# Fitting a minibinder to the chi subunit of DNA polymerase III

A tryptophan sits on a helix of the chi subunit of DNA polymerase III from Ideonella, close to where the chain runs out into a long loop. That helix and loop form the core of the site approached here by a 64-residue helical minibinder. Every structure and change in binding described below is a computational prediction, not an experimental observation.

The target sequence: MEERRAKRCDGPSRGAADALCVGAGGLQRLGLSMASVVFITGIPDVLAYAARLLRKKAQEGDRLAVLGSAAVLNRLDQRLWEEPVGDFTPHLRHPQGAPLPATGRRTRIWLLDAPEPSLPWSSAVNLGIDPELLTGFERVADLVGTAPEDAAAGRARWRQYTALGWQVQHHPLA

The starting binder: MEELYEAMKKESKKNPKIREEFKEAQKKYRKDYKDEIRTSGYDPDEAVEIVKSYILVELIEKLQ

The binder's second helix lies across the target's Asp77, Trp81 and Val85. Its first helix reaches Gly86 and Asp87, and its third covers Phe88 and Pro90. Each variant is built on, and compared with, the incumbent, meaning the best design so far. All replacements are in the binder.

## 1. What does Arg30Tyr do?

Predicted binding is essentially unchanged, so the starting design stays. In helix 2, Arg30 forms a salt bridge with the target's Asp77 and lies against Gln78 and Trp81. Tyrosine hydrogen-bonds to Asp77 and touches the same neighbors, which suggests that a positive charge is optional here.

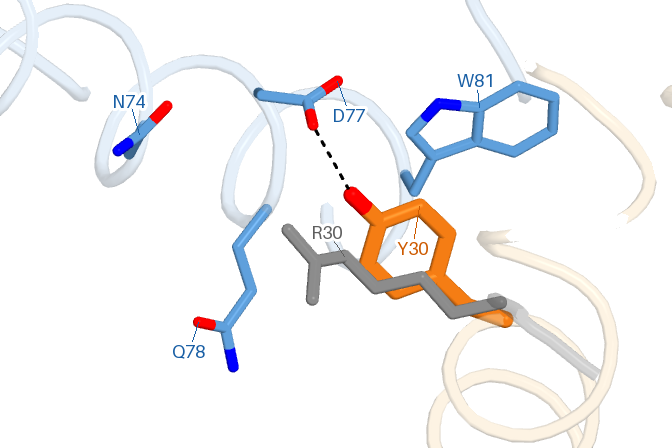
Arg30Tyr near the target's Asp77, Gln78 and Trp81, with the old side chain gray, the new one orange and target residues blue. Only one of the repeated predictions is pictured each time, with dashes for its possible hydrogen bonds; the discussion ignores those that don't recur across predictions.

## 2. How does Tyr5Lys/Arg30Glu fare?

Predicted binding is greatly reduced, and the variant has no reliable bound arrangement. Tyr5, in helix 1, had hydrogen-bonded to the backbone of the target's Gly86, while Arg30 paired with Asp77. A glutamate facing that aspartate plausibly repels it, but either replacement could be responsible.

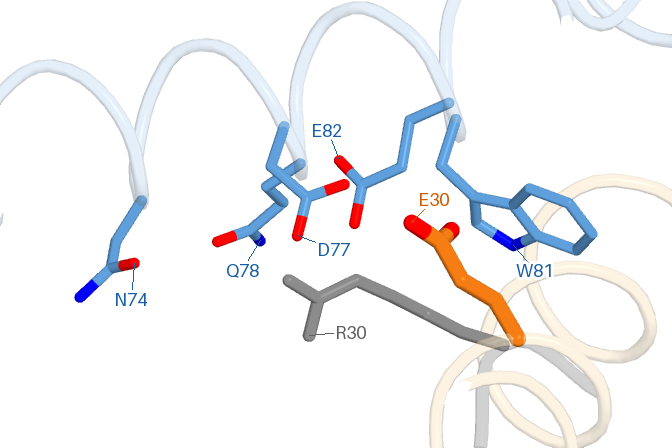
Arg30Glu, laid onto the earlier design's pose, near the target's Asp77, Gln78 and Trp81.

## 3. What comes of Phe22Lys?

This replacement sharply reduces predicted binding, again leaving the binder's placement uncertain. Phe22, in helix 2, rests against the target's Val85 and Gly86. A flexible, charged lysine is probably a poor substitute for a flat ring on this nonpolar patch.

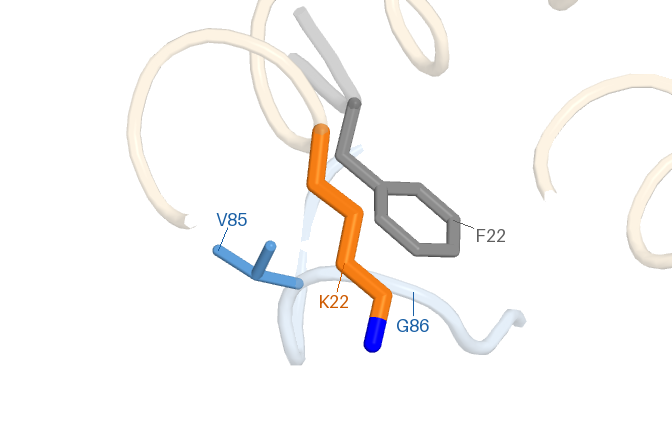
Phe22Lys beside the target's Val85 and Gly86.

## 4. What happens with Pro44Ala/Asp45Glu?

Predicted binding is improved, and this variant becomes the incumbent. At the start of helix 3, Ala44 keeps proline's contacts with the target's Pro90, His91 and Thr107, gives up Leu92, and adds a backbone hydrogen bond to Thr107. Unlike proline, alanine has a backbone NH to donate.

The longer Glu45 stays against Pro90 and reaches Arg108 for a salt bridge. The backbone of the binder's Tyr42 also gains a hydrogen bond to Thr103. Either replacement, or both, could account for the improvement.

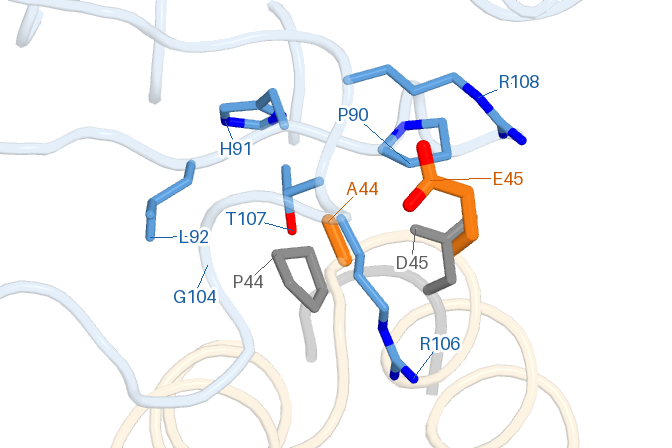
Pro44Ala/Asp45Glu among the target's Pro90, His91, Thr107 and Arg108.

## 5. Does Tyr5Ile/Tyr33Phe make a difference?

Predicted binding is about the same, and neither replacement is kept. Ile5 loses contact with the target's Gly86. Phe33, in helix 2, touches Trp81 and His91 but lacks the hydroxyl that bonded to the His91 backbone. These tyrosine hydrogen bonds look dispensable, though new contacts may compensate, including one between the binder's Phe22 and the target's Phe88.

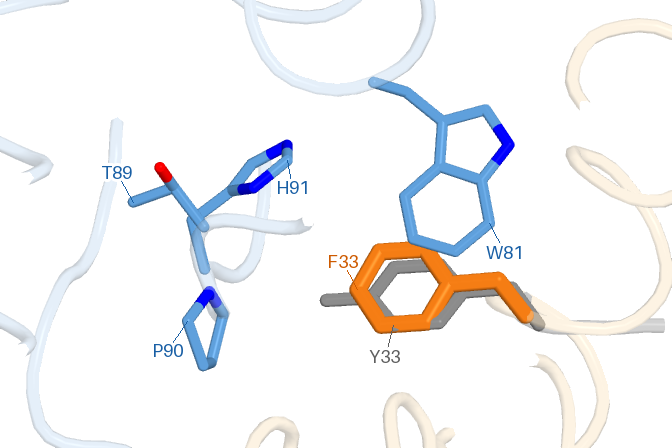
Tyr33Phe beside the target's Trp81 and His91.

## 6. Where does Arg30Glu/Glu45Met lead?

The pair reduces predicted binding, so the incumbent stands. Glu30 still touches the target's Trp81 but loses Asp77 and Gln78. Met45 only grazes Pro90 and cannot form a salt bridge with Arg108. Both replacements break up a pair of opposite charges, and their costs cannot be separated.

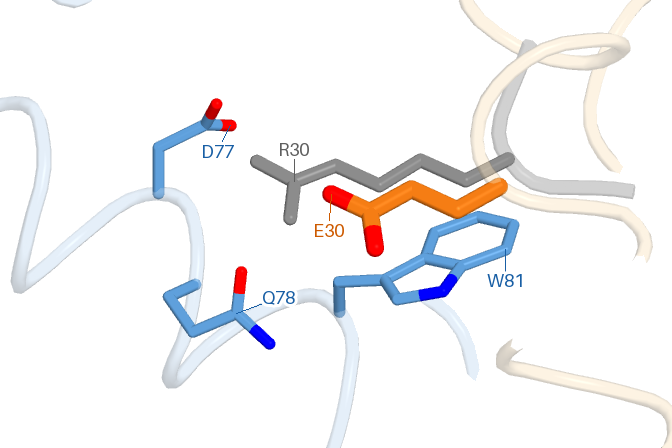
Arg30Glu facing the target's Asp77, Gln78 and Trp81.

## 7. What about Phe22Asn/Arg30His/Glu46Asp?

Predicted binding is reduced, and the variant is set aside. Asn22 touches the target's Val85 but not Gly86, and His30 retains only Trp81. In helix 3, Glu46 had formed a salt bridge with Arg106. Asp46 has the same charge but apparently too little reach. The binder's Tyr33 also loses Trp81 and His91, and gains elsewhere do not seem to cover these losses.

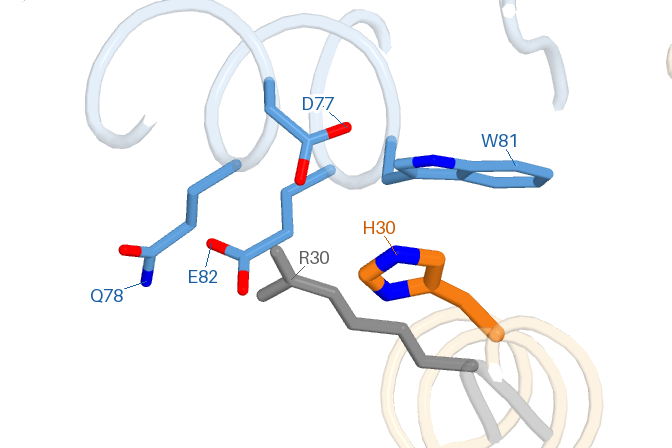
Arg30His near the target's Asp77, Gln78 and Trp81.

## 8. What is the effect of Phe22Arg/Arg30Met/Lys34Arg?

Together they reduce predicted binding, and none is kept. Arg22 holds on to the target's Val85 and Gly86 and adds a hydrogen bond to the Val85 backbone, so a positive charge at this position need not abolish the pose. Met30 touches only Trp81, while Arg34, one helical turn along, takes over the salt bridge to Asp77. The binder's Gln26 and Val51 both lose contacts with Trp81, which may contribute to the decline.

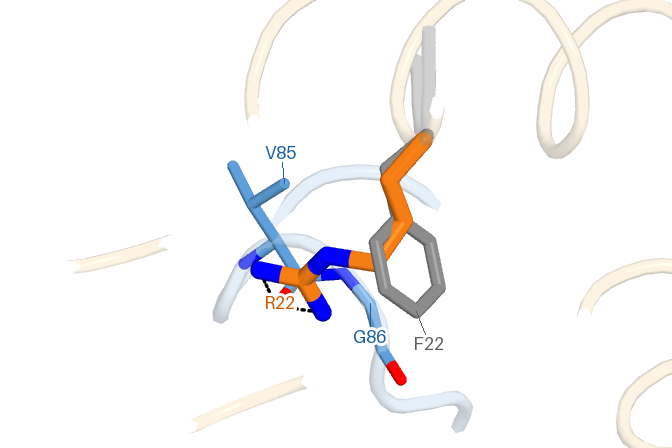
Phe22Arg against the target's Val85 and Gly86.

## 9. How does Lys27Arg/Asp43Asn compare?

There is no clear change in predicted binding, and the incumbent remains. Position 27, in helix 2, only brushes the target with either side chain. In the loop before helix 3, Asn43 trades aspartate's salt bridge with the target's Arg106 for a hydrogen bond to that residue's backbone. The charge seems replaceable, although the binder's Arg38 also gains hydrogen bonds to the Arg93 and Pro99 backbones.

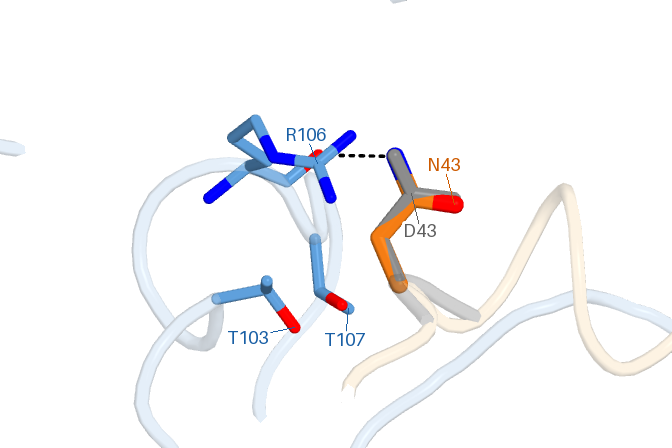
Asp43Asn near the target's Thr103, Arg106 and Thr107.

## 10. What does Glu46Lys/Ile55Phe bring?

Predicted binding is reduced, so both replacements are dropped. Lys46 reverses the charge that paired with the target's Arg106, and that contact disappears. Farther along helix 3, Ile55 had rested on Phe88, but the bulkier Phe55 finds no lasting contact. An aromatic ring placed near another does not necessarily stack with it.

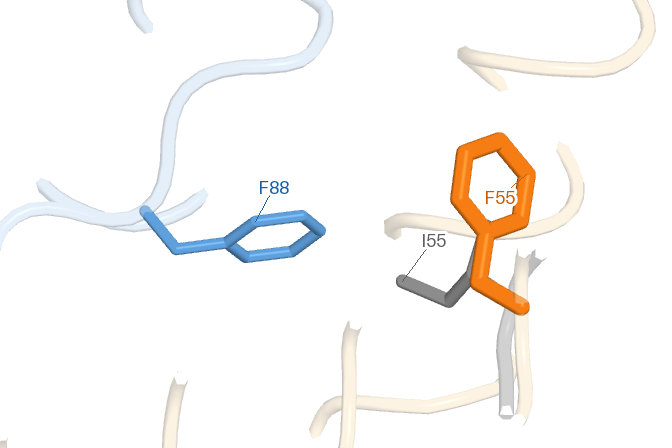
Ile55Phe and the target's Phe88.

## 11. How does Lys9Ala/Phe22Tyr/Glu46Gln turn out?

This combination reduces predicted binding and is not carried forward. Ala9, in helix 1, loses lysine's contact with the target's Gly86, while Tyr22 preserves the ring's contacts with Val85 and Gly86. Neutral Gln46 only skims Arg106, and the backbone of the binder's Gln26 loses its hydrogen bond to Trp81. The missing Arg106 salt bridge is a recurring suspect, but it never goes missing alone.

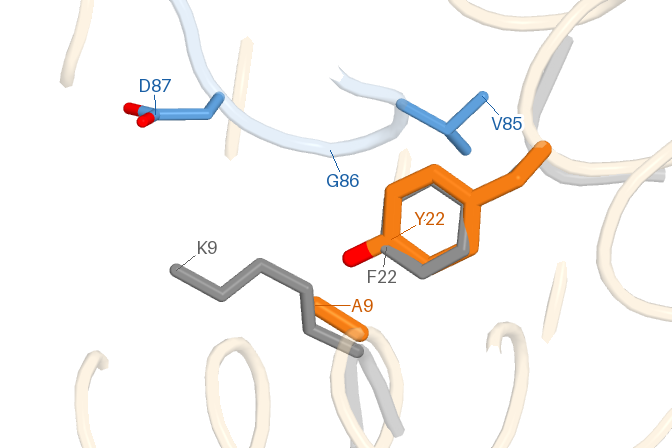
Lys9Ala/Phe22Tyr near the target's Val85, Gly86 and Asp87.

## 12. What follows from Ala44His?

Predicted binding is greatly reduced, and alanine stays. His44 still touches the target's Pro90 and Thr107, but loses His91 and the backbone hydrogen bond to Thr107. The bond from the binder's Tyr42 to Thr103 goes too. The likely reading is that this spot accommodates compact alanine or proline, whereas histidine pushes the backbones apart.

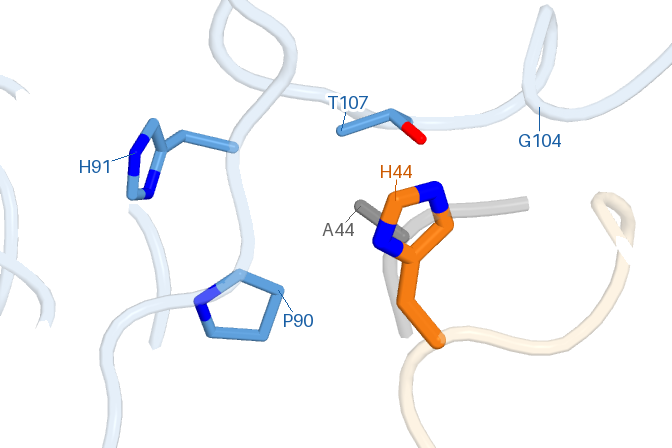
Ala44His among the target's Pro90, His91 and Thr107.

## 13. What does Gln26Lys change?

It improves predicted binding, giving a new incumbent. From the middle of helix 2, Gln26 hydrogen-bonded to the backbone of the target's Trp81 and Gly86. Lys26 bonds instead to the backbone of Trp81, Pro84 and Asp87. It loses its contact with Val85 but keeps Phe88, as well as its own backbone's bond to Trp81.

Lysine's ammonium group can donate hydrogen bonds in several directions. That probably suits the cluster of carbonyl oxygens where the target's helix turns into a loop.

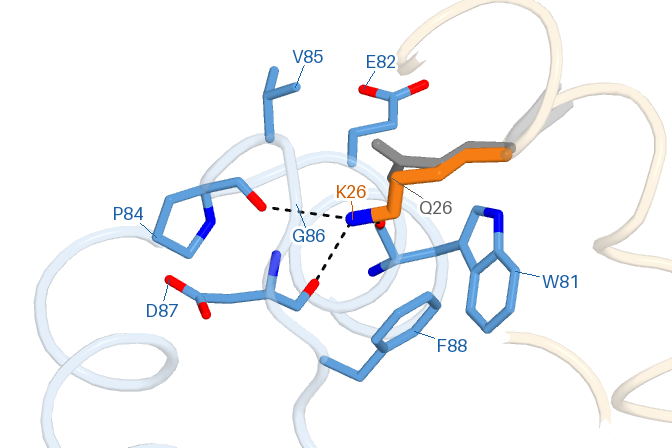
Gln26Lys beside the target's Trp81, Pro84, Asp87 and Phe88.

## 14. How does Phe22Tyr/Lys34Val/Arg38His perform?

Predicted binding is reduced, leaving the incumbent in place. Tyr22 again covers the target's Val85 and Gly86. Short, nonpolar Val34 forfeits lysine's salt bridge with Asp77, while His38, at the end of helix 2, makes firmer contact with Pro101 than arginine did. The lost salt bridge is the most visible cost, though the other replacements may contribute.

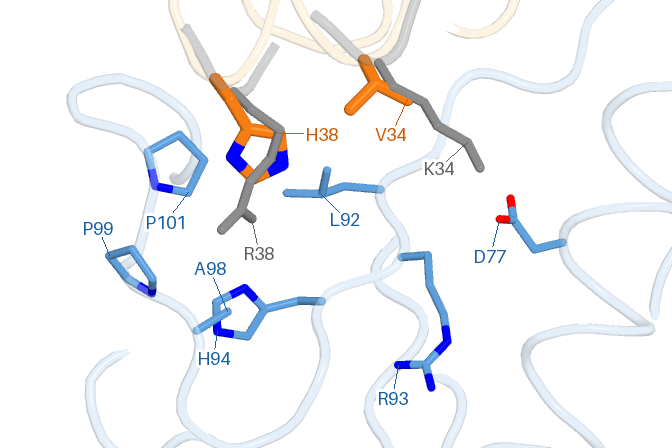
Lys34Val/Arg38His with the target's Asp77, Arg93 and Pro101.

## 15. What is the result of Arg30Lys?

The replacement reduces predicted binding, so arginine stays. Lys30 keeps the salt bridge with the target's Asp77 and the contact with Trp81. It hydrogen-bonds to Gln78 but no longer lies snugly against it. Arginine and tyrosine both have broad, flat ends that do, a contact also missing with glutamate, histidine and methionine. Shape may therefore matter as much as charge.

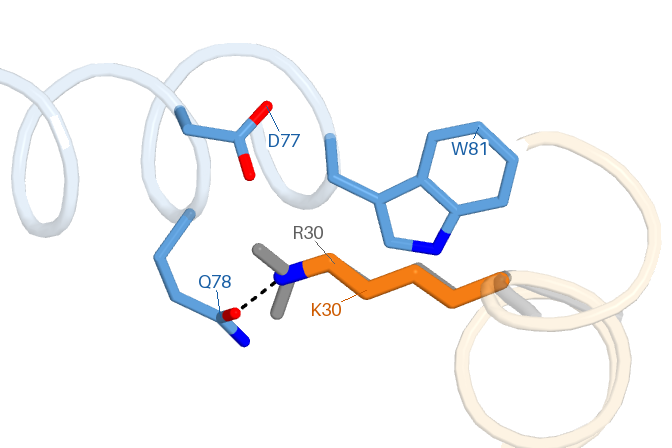
Arg30Lys near the target's Asp77, Gln78 and Trp81.

## 16. What happens with Ala7Lys/Ser12Gln/Asp43Ser?

Predicted binding is improved, and all three replacements enter the incumbent. In helix 1, position 7 stays clear of the target, while the longer Gln12 reaches Val85. Ser43 still touches Arg106 but gives up the salt bridge and the Thr107 contact.

Elsewhere on the binder, Lys26 gains contact with Val85 and a hydrogen bond to its backbone, and Arg30 adds a hydrogen bond to Gln78. A closer fit around Val85 may explain the gain, but no single replacement can be credited.

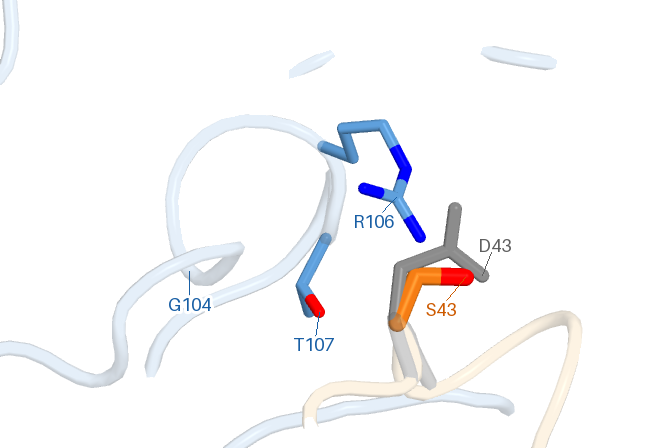
Asp43Ser beside the target's Gly104, Arg106 and Thr107.

## 17. Does Lys10Glu matter?

Predicted binding is effectively unchanged, and the replacement is not adopted. Neither side chain at this helix 1 position makes sustained contact with the target, which probably explains why reversing the charge has so little effect.

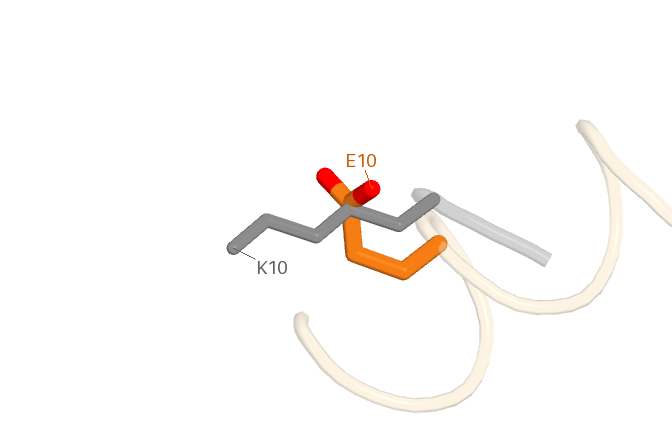
Lys10Glu, with no target residue close enough to be drawn.

## What this target wants from a binder

The best design is variant 16, which carries Ala7Lys/Ser12Gln/Gln26Lys/Asp43Ser/Pro44Ala/Asp45Glu. Its interface is modelled with confidence, and its predicted binding is greatly improved over the start.

Its sequence: MEELYEKMKKEQKKNPKIREEFKEAKKKYRKDYKDEIRTSGYSAEEAVEIVKSYILVELIEKLQ

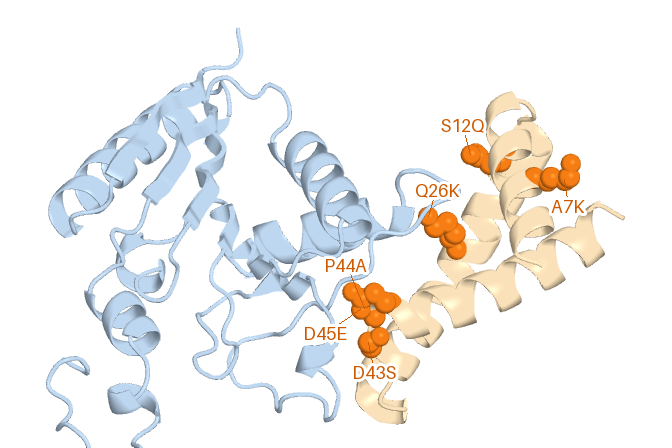
The final complex, with the target pale blue, the binder pale orange and side chains that differ from the start as orange spheres.

Along helix 2, the predictions favor phenylalanine at binder position 22, against the target's Val85 and Gly86, and lysine at 26, among the backbone carbonyls. Position 30 appears to need a broad side chain that bonds to Asp77 while covering Gln78 and Trp81, as arginine and tyrosine do. A ring at 33 lies against Trp81, and Lys34 also pairs with Asp77.

On helix 3, they favor a small residue with a free backbone NH at 44. With less certainty, they favor glutamates at 45 and 46, facing the target's Arg108 and Arg106, and aliphatic side chains such as Val48 and Ile55 against Phe88. Position 43 can do without a charge.

The clearest things to avoid, according to the predictions, are lysine at 22 or 30 and a bulky residue such as histidine at 44. Variants with an acid at 30, or without glutamate at 46, also do worse, though always alongside other replacements.